Student: Which surface of the target does this antibody Fv cover? The target is a DUF2218 domain-containing protein from Yersiniaceae.

Target: MFNSIAIVETPHAANYLRKLCIHWQQRFTVEFDTKSGTIDFGNGETTHISVTDRSLKICVSAPQKNCVNELEQIVEEHINRFSRKESLFFNWRMSD

Starting design: VH: QVQLQQSGPGLVKPSGTLSLTCAVSGASITNRYSWSWVRQSPGRGLEWIGGINANGNIFYSPSLKSRVTMSVDQPKNQFSLHLTSVTAADTAVYYCARYEDGLRYWGQGTLVTVSS VL: DIQLTQSPSSLSVSVGDRVTITCRASQAIYPLQAWYQQKPGKAPKLLLYADDILDSGVPSRFSGSGSGTDFTLTISSLQPEDFATYYCQHAFKGIFFGGGTKVEIK

Modelled complex:
């Protein structure tokens, strides 16, 4: 199981958590509240997101490294749909 | 190419059961998308009936939940709709569809008439 | 439950006109509206998703916008193939459709 984590500085983190979870709720099994959420893509692929007033912490998990890199791109692309009026910097780091 | 092909009877008696099947070709039904049934009538427009998410969990419209059942046949790559205790108000064109970021692939539609 | 009210219910317009269709939610909703075009005897066709992202092959004369409770579909210069009925849609704990807007030739 491989993990990658990004901590994204933004004052809008709670909005991105909520929008992303609602976006995927029709397609995937999603559990979330105002502070965190988990999206189950199936086959061991998941995303866990937690927020503070100033940051969005994103953890993607997958059974293979190349799948982790693909999840990073998918999550980043979808959050960027919601953030068109600000630039977000996703500093992904593989977690050992 | 993804195609959704519907089958099932177009005439159902009042109090009977409406049964429809959607056969999927060009993609696996376990392909990380969700699958829905939607109906359309002149008086009510488009109405979502229910769906099966990518994890296999099934959700129904609250207004129809007591009368509706959906199922998946993985070997046949099909999913089905059953609506019980039908009345004339259930007369509609029924569609199956695949949900991605919206409902992008649709079946051809089946007019189901509830008539004595 | 979230209700979507489309206005107007119908439009009489000419080729070349700018068309605006409004979809109003019964309460503030999260973004990510979808829009569909439907011609008689056909299934709906996805035009836009995520409020303003055009589906593949959809002409750039279609655009979407909005937030909160009010969302719009705009056709900047109506073409003959655009006469159809248009539906908005939102997905949150189920799928909800607007009542439709029929765009007819004047």
């Amino acid at each position: 199981m491989f993990n990658s984590i990004a901590i994204v500085e933004t004052p809008h983190a709670a909005n991105y958590l909520r929008k992303l979870c609602i976006h995927w709720q029709q397609r995937f099994t999603v559990e979330f509240d105002t502070k965190s959420g988990t999206i189950d893509f199936g086959n061991g692929e998941t995303t866990h997101i937690s927020v503070t007033d100033r940051s969005l912490k994103i953890c993607v998990s997958a059974p293979q490294k190349n799948c982790v890199n693909e999840l990073e791109q998918i999550v980043e692309e979808h959050i960027n749909r919601f953030s068109r009026k600000e630039s977000l910097f996703f500093n992904w780091r593989m977690s050992d | 190419q993804v195609q959704l092909q519907q089958s099932g009877p177009g005439l159902v008696k009042p109090s009977g059961t409406l049964s429809l099947t959607c056969a999927v070709s060009g993609a696996s039904i376990t392909n990380r998308y969700s699958w829905s049934w939607v109906r359309q009538s002149p008086g009510r427009g488009l109405e979502w009936i229910g769906g099966i998410n990518a994890n296999g969990n099934i959700f129904y419209s609250p207004s129809l939940k007591s009368r509706v059942t959906m199922s998946v046949d993985q070997p046949k790559n099909q999913f089905s709709l059953h609506l019980t205790s039908v009345t004339a108000a259930d007369t509609a064109v029924y569609y199956c569809a695949r949900y991605e970021d919206g409902l992008r692939y649709w079946g051809q539609g089946t007019l189901v008439t509830v008539s004595s | 439950d979230i209700q979507l009210t489309q206005s107007p219910s119908s439009l009489s317009v000419s080729v070349g006109d700018r068309v605006t269709i409004t979809c109003r939610a019964s309460q503030a909703i999260y973004p990510l509206q979808a829009w569909y075009q439907q011609k008689p005897g056909k299934a709906p066709k996805l035009l836009l998703y995520a409020d303003d992202i055009l589906d593949s092959g959809v002409p750039s004369r279609f655009s979407g916008s909005g937030s909160g409770t009010d969302f719009t579909l705009t056709i900047s210069s109506l073409q003959p193939e655009d006469f159809a009925t248009y539906y908005c849609q939102h997905a949150f704990k189920g799928i909800f459709f607007g009542g439709g807007t029929k765009v007819e030739i004047k």

Tutor: It covers a largely helical face, rich in basic residues, and parts of the adjoining strands and loops. All structures and binding effects here are computed, not measured. Numbering runs sequentially along each chain, without an antibody scheme.

Student: The first round is light P31S, in CDR-L1, where the proline rests against target K19. What happens?

Tutor: Predicted binding hardly changes, so the start remains the working design. The serine only grazes target I22.

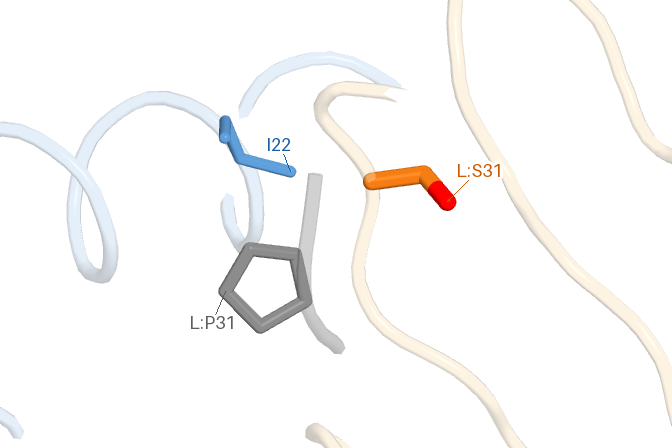
Light P31S near target I22, with the old binder laid onto the new pose (old side chain gray, new orange, target blue). In every panel, a dashed line is a polar contact in that particular model; a bond that most other predictions lack is treated as absent in the text.

Student: What about heavy R32G + N55R? The R32 backbone hydrogen-bonds to target R27, and N55 to the backbone of target T29 and D40.

Tutor: The pair is predicted to diminish binding greatly and is dropped. No reliable pose emerges, so contacts cannot explain the loss, and neither edit can be singled out.

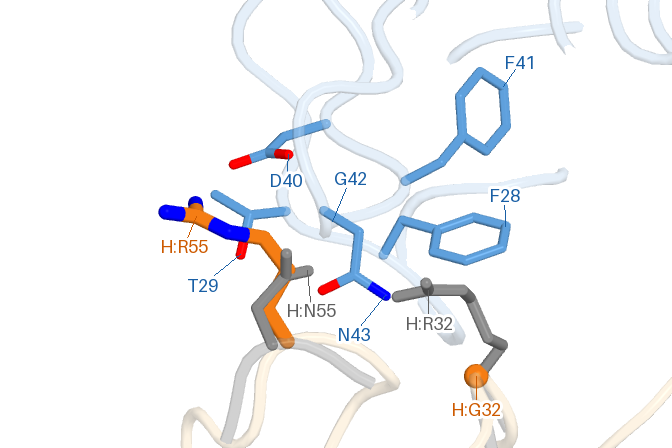
Heavy R32G + N55R laid onto the earlier pose, near target F28, T29 and D40 to N43.

Student: Light A50, in CDR-L2, has no steady target contact. How does A50K fare?

Tutor: It is computed to be highly unfavorable, so alanine stays. The pose is uncertain, but a long, positive side chain may suit this basic surface poorly.

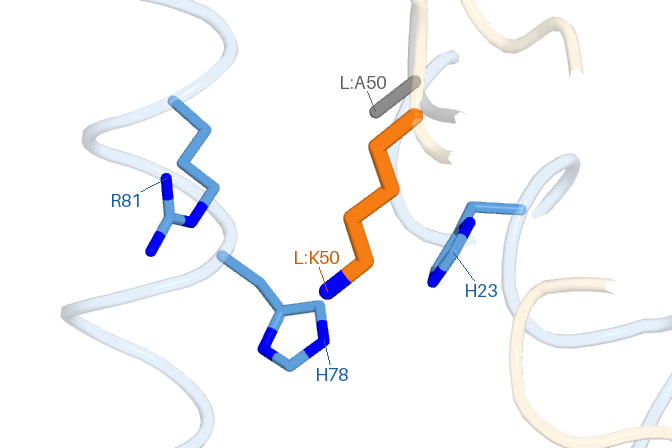
Light A50K with target H23, H78 and R81.

Student: And heavy R32V + light K93I? The old residues bond through their backbones to target R27 and Q25, respectively.

Tutor: This variant is expected to be a weaker binder and is set aside. It cannot be placed with confidence, which leaves the cause open.

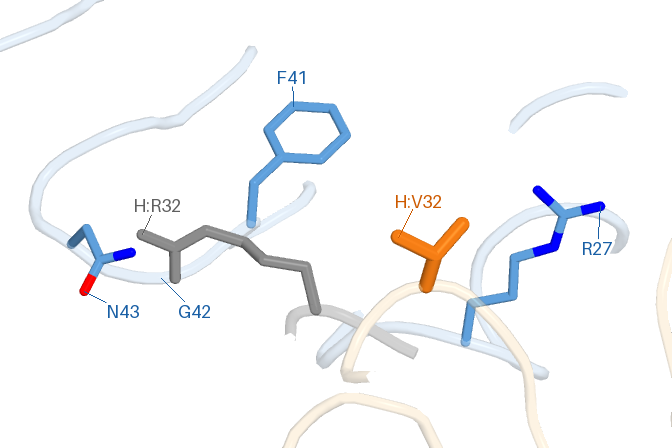
Heavy R32V with target R27, F41, G42 and N43.

Student: Heavy N57, in CDR-H2, hydrogen-bonds to target T29. What does N57E do?

Tutor: The modelled interaction gets stronger, and the edit enters the working design. Glutamate keeps the bond and also packs against T29, so its extra reach may help. Elsewhere, light Y49 meets target H23 and light F92 meets target F32, while light D52 loses its salt bridge to target R84 and light A91 eases off target Q26.

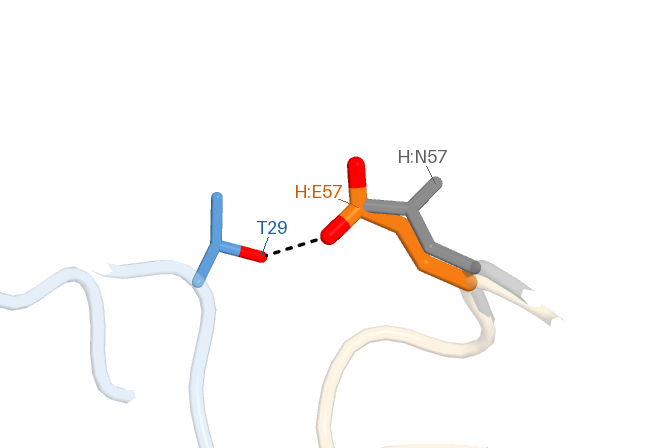
Heavy N57E beside target T29.

Student: Light A91, in CDR-L3, now just brushes target I22 and Q26. What about A91Y?

Tutor: It is predicted to boost binding and is kept. Tyrosine packs against both, probably filling space that alanine leaves empty. The light D52 salt bridge returns and light Y49 bonds to target R81, though light F92 loses its packing against target Q25 and F32.

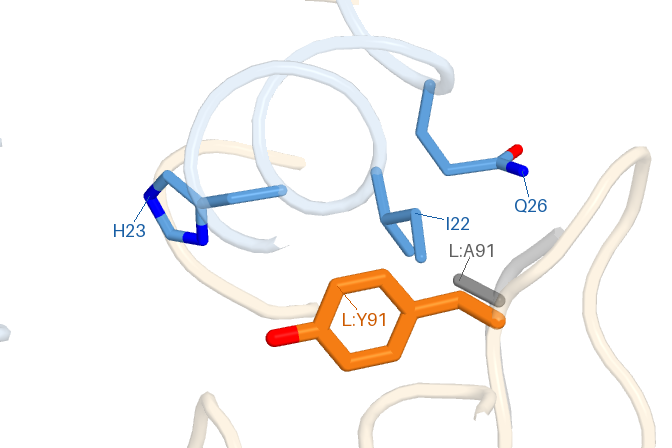
Light A91Y with target I22, H23 and Q26.

Student: Next is light Y30N + F92N. Y30 lies against target R18 and makes a backbone hydrogen bond to it, while F92 skims target Q25 and Q26.

Tutor: The pair is computed to be favorable, and both carry forward. N30 keeps the R18 contacts and N92 packs against target I22, although heavy E100 loses a backbone bond to target R27. Smaller polar residues may fit better here, but the credit cannot be divided.

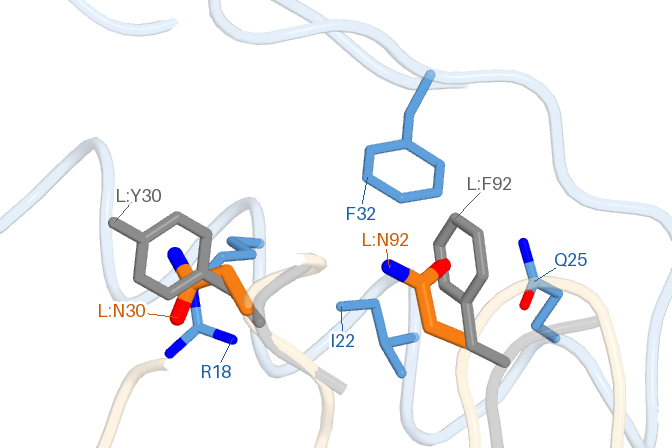
Light Y30N + F92N with target R18, I22, Q25 and F32.

Student: What of heavy A54H + N55W? A54 bonds backbone to backbone with target R27 and touches F28. N55 bonds to target T29 and the backbone of D40 and G42.

Tutor: The modelled interaction gets weaker, so neither is kept. H54 still touches F28 but bonds to the target F41 backbone instead of R27, and W55 lies against target F28, F41 and G42. Heavy N53 and E100 gain bonds to R27, yet the new contacts apparently fail to replace the original hydrogen bonds.

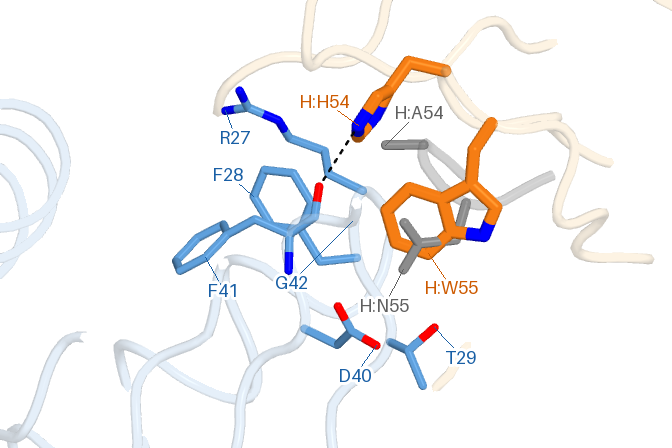
Heavy A54H + N55W with target R27 to T29 and D40 to G42.

Student: Light P31 now makes only glancing contact with target R18. How does P31A do?

Tutor: The variant is expected to be a stronger binder and becomes the working design. Alanine itself just grazes target R18 and I22. However, light N30 trades its backbone bond to R18 for a side-chain one and packs against I22, while light Y91 leaves I22 and bonds to target H23. The loop may settle differently without proline. Serine shows no such gain, but its round has different neighbors.

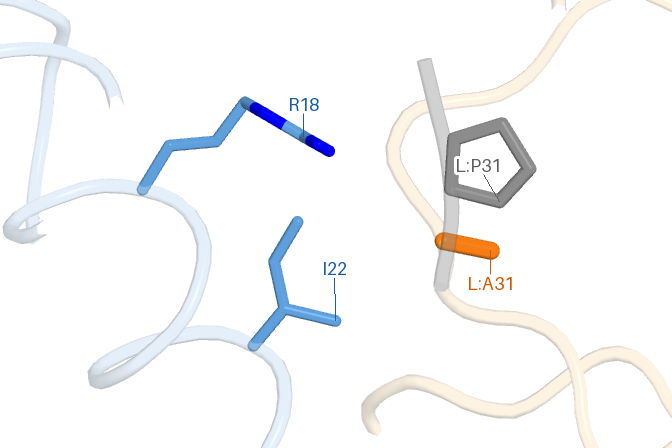
Light P31A with target R18 and I22.

Student: Light D52 forms that salt bridge with target R84. What follows from D52L?

Tutor: It is predicted to diminish binding sharply, so aspartate stays. Leucine finds no lasting contact, and light Y91 stops packing against target H23. The charge pair probably matters in this design.

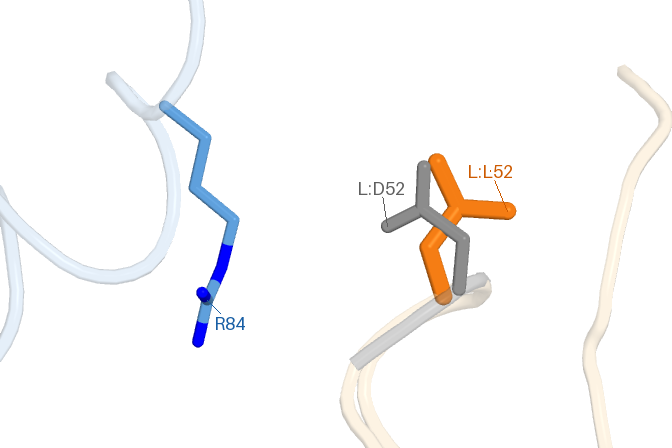
Light D52L beside target R84.

Student: And light N30D? The asparagine hydrogen-bonds to target R18 and sits against R18 and I22.

Tutor: It is computed to be roughly neutral and is not adopted. Aspartate keeps the packing and forms a salt bridge with R18, perhaps gaining no more than it costs to pull water off the charges.

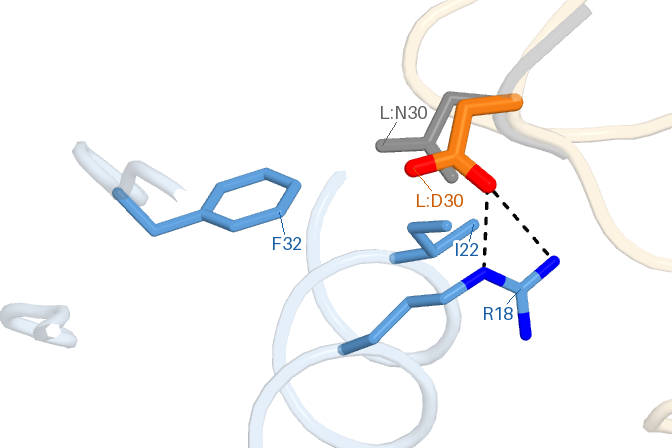
Light N30D with target R18, I22 and F32.

Student: Heavy D101, in CDR-H3, touches and hydrogen-bonds to target H23, and forms a salt bridge with target R81. What about D101H?

Tutor: That edit is computed to be unfavorable and is discarded. Histidine scarcely reaches H23, and losing both polar links is the likely cost. Heavy N55 also loses its bond to target G42, and light Y91 its packing against H23.

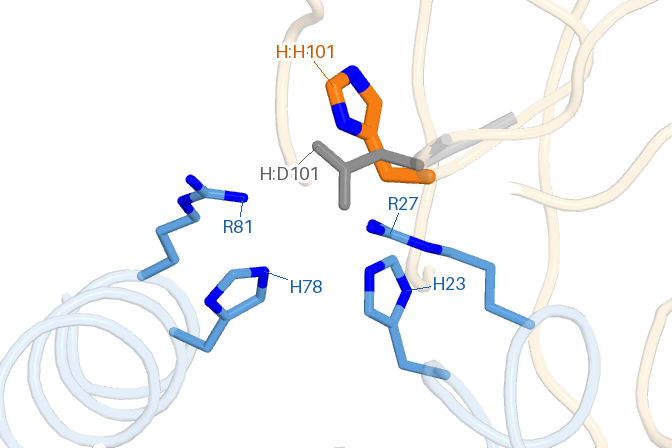
Heavy D101H with target H23, R27, H78 and R81.

Student: How about light Y49L + I95W? Y49, a framework residue, lies against target H23 and bonds to R81, while I95 rests on target Q26.

Tutor: A weaker binder is expected, and the working design stands. W95 keeps the packing and adds a hydrogen bond to Q26, but L49 loses R81 and only brushes H23. Among other shifts, light Y91 loses its bond to H23. These losses may outweigh the gains, though neither edit is tested alone.

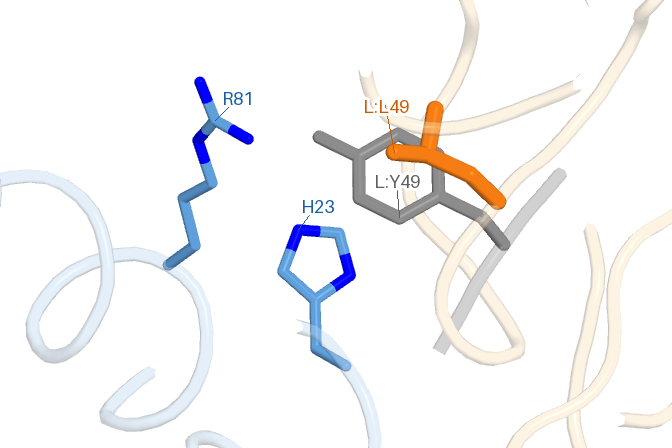
Light Y49L with target H23 and R81.

Student: What about heavy S34G + light N30D? S34 bonds to the backbone of target Q26, and N30 contacts target R18 and I22.

Tutor: The modelled interaction stays about level, so neither carries forward. G34 merely skims target Q26 and R27, and D30 again pairs with R18. Heavy D101 gains a bond to target H78, while heavy Y99 loses its packing against R27. Since N30D alone is neutral, the serine's bond seems dispensable in this setting.

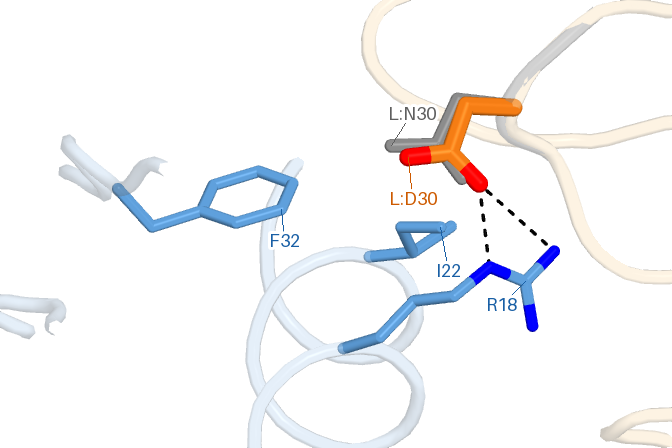
Light N30D, one of the paired edits, with target R18, I22 and F32.

Student: And heavy D101T, replacing the aspartate that holds target H23 and R81?

Tutor: It is predicted to diminish binding and is left out. Threonine packs against H23 without the hydrogen bond or salt bridge, and heavy N55 and light Y91 lose the same contacts as with histidine. Both replacements suggest that the carboxylate is what counts.

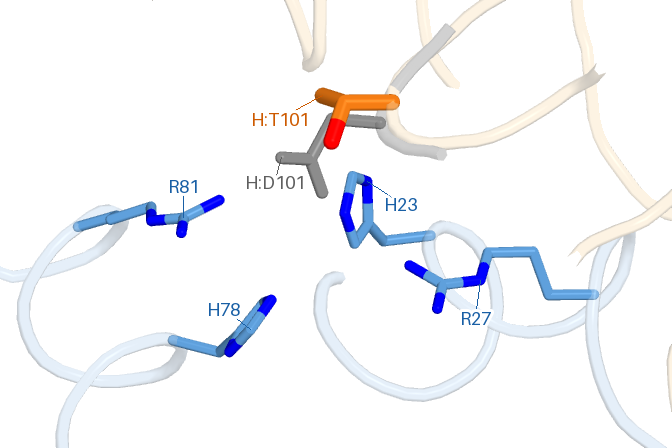
Heavy D101T with target H23, R27, H78 and R81.

Student: Which design comes out best overall?

Tutor: The one carrying heavy N57E with light Y30N + P31A + A91Y + F92N. It is expected to be a far stronger binder than the start, and its interface is predicted with confidence.

Final design: VH: QVQLQQSGPGLVKPSGTLSLTCAVSGASITNRYSWSWVRQSPGRGLEWIGGINANGEIFYSPSLKSRVTMSVDQPKNQFSLHLTSVTAADTAVYYCARYEDGLRYWGQGTLVTVSS VL: DIQLTQSPSSLSVSVGDRVTITCRASQAINALQAWYQQKPGKAPKLLLYADDILDSGVPSRFSGSGSGTDFTLTISSLQPEDFATYYCQHYNKGIFFGGGTKVEIK

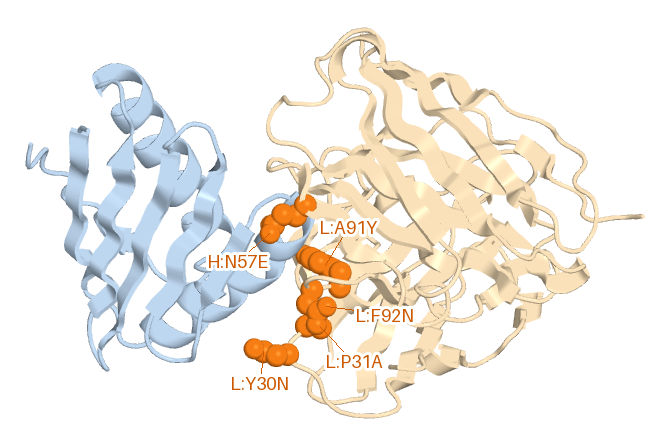
The whole final complex, with the target pale blue, the binder pale orange and side chains that differ from the start as orange spheres.

Student: So what does this target want from a binder?

Tutor: The predictions favor acidic side chains facing its basic ones, especially heavy D101 at target R81 and H23, and light D52 at target R84. Another acid at light 30 adds nothing evident.

They also favor tyrosines at light 49 and 91 around target H23, glutamate at heavy 57 against target T29, and compact residues at light 30, 31 and 92 along the helix from target R18 to Q26. Small heavy A54 and polar N55 supply hydrogen bonds to the target backbone.

They disfavor removing either key aspartate or placing lysine at light 50. On the evidence of paired edits only, they also argue against bulky rings at heavy 54 and 55, and against replacing heavy R32, which in the final design contacts target R27, F28 and E45.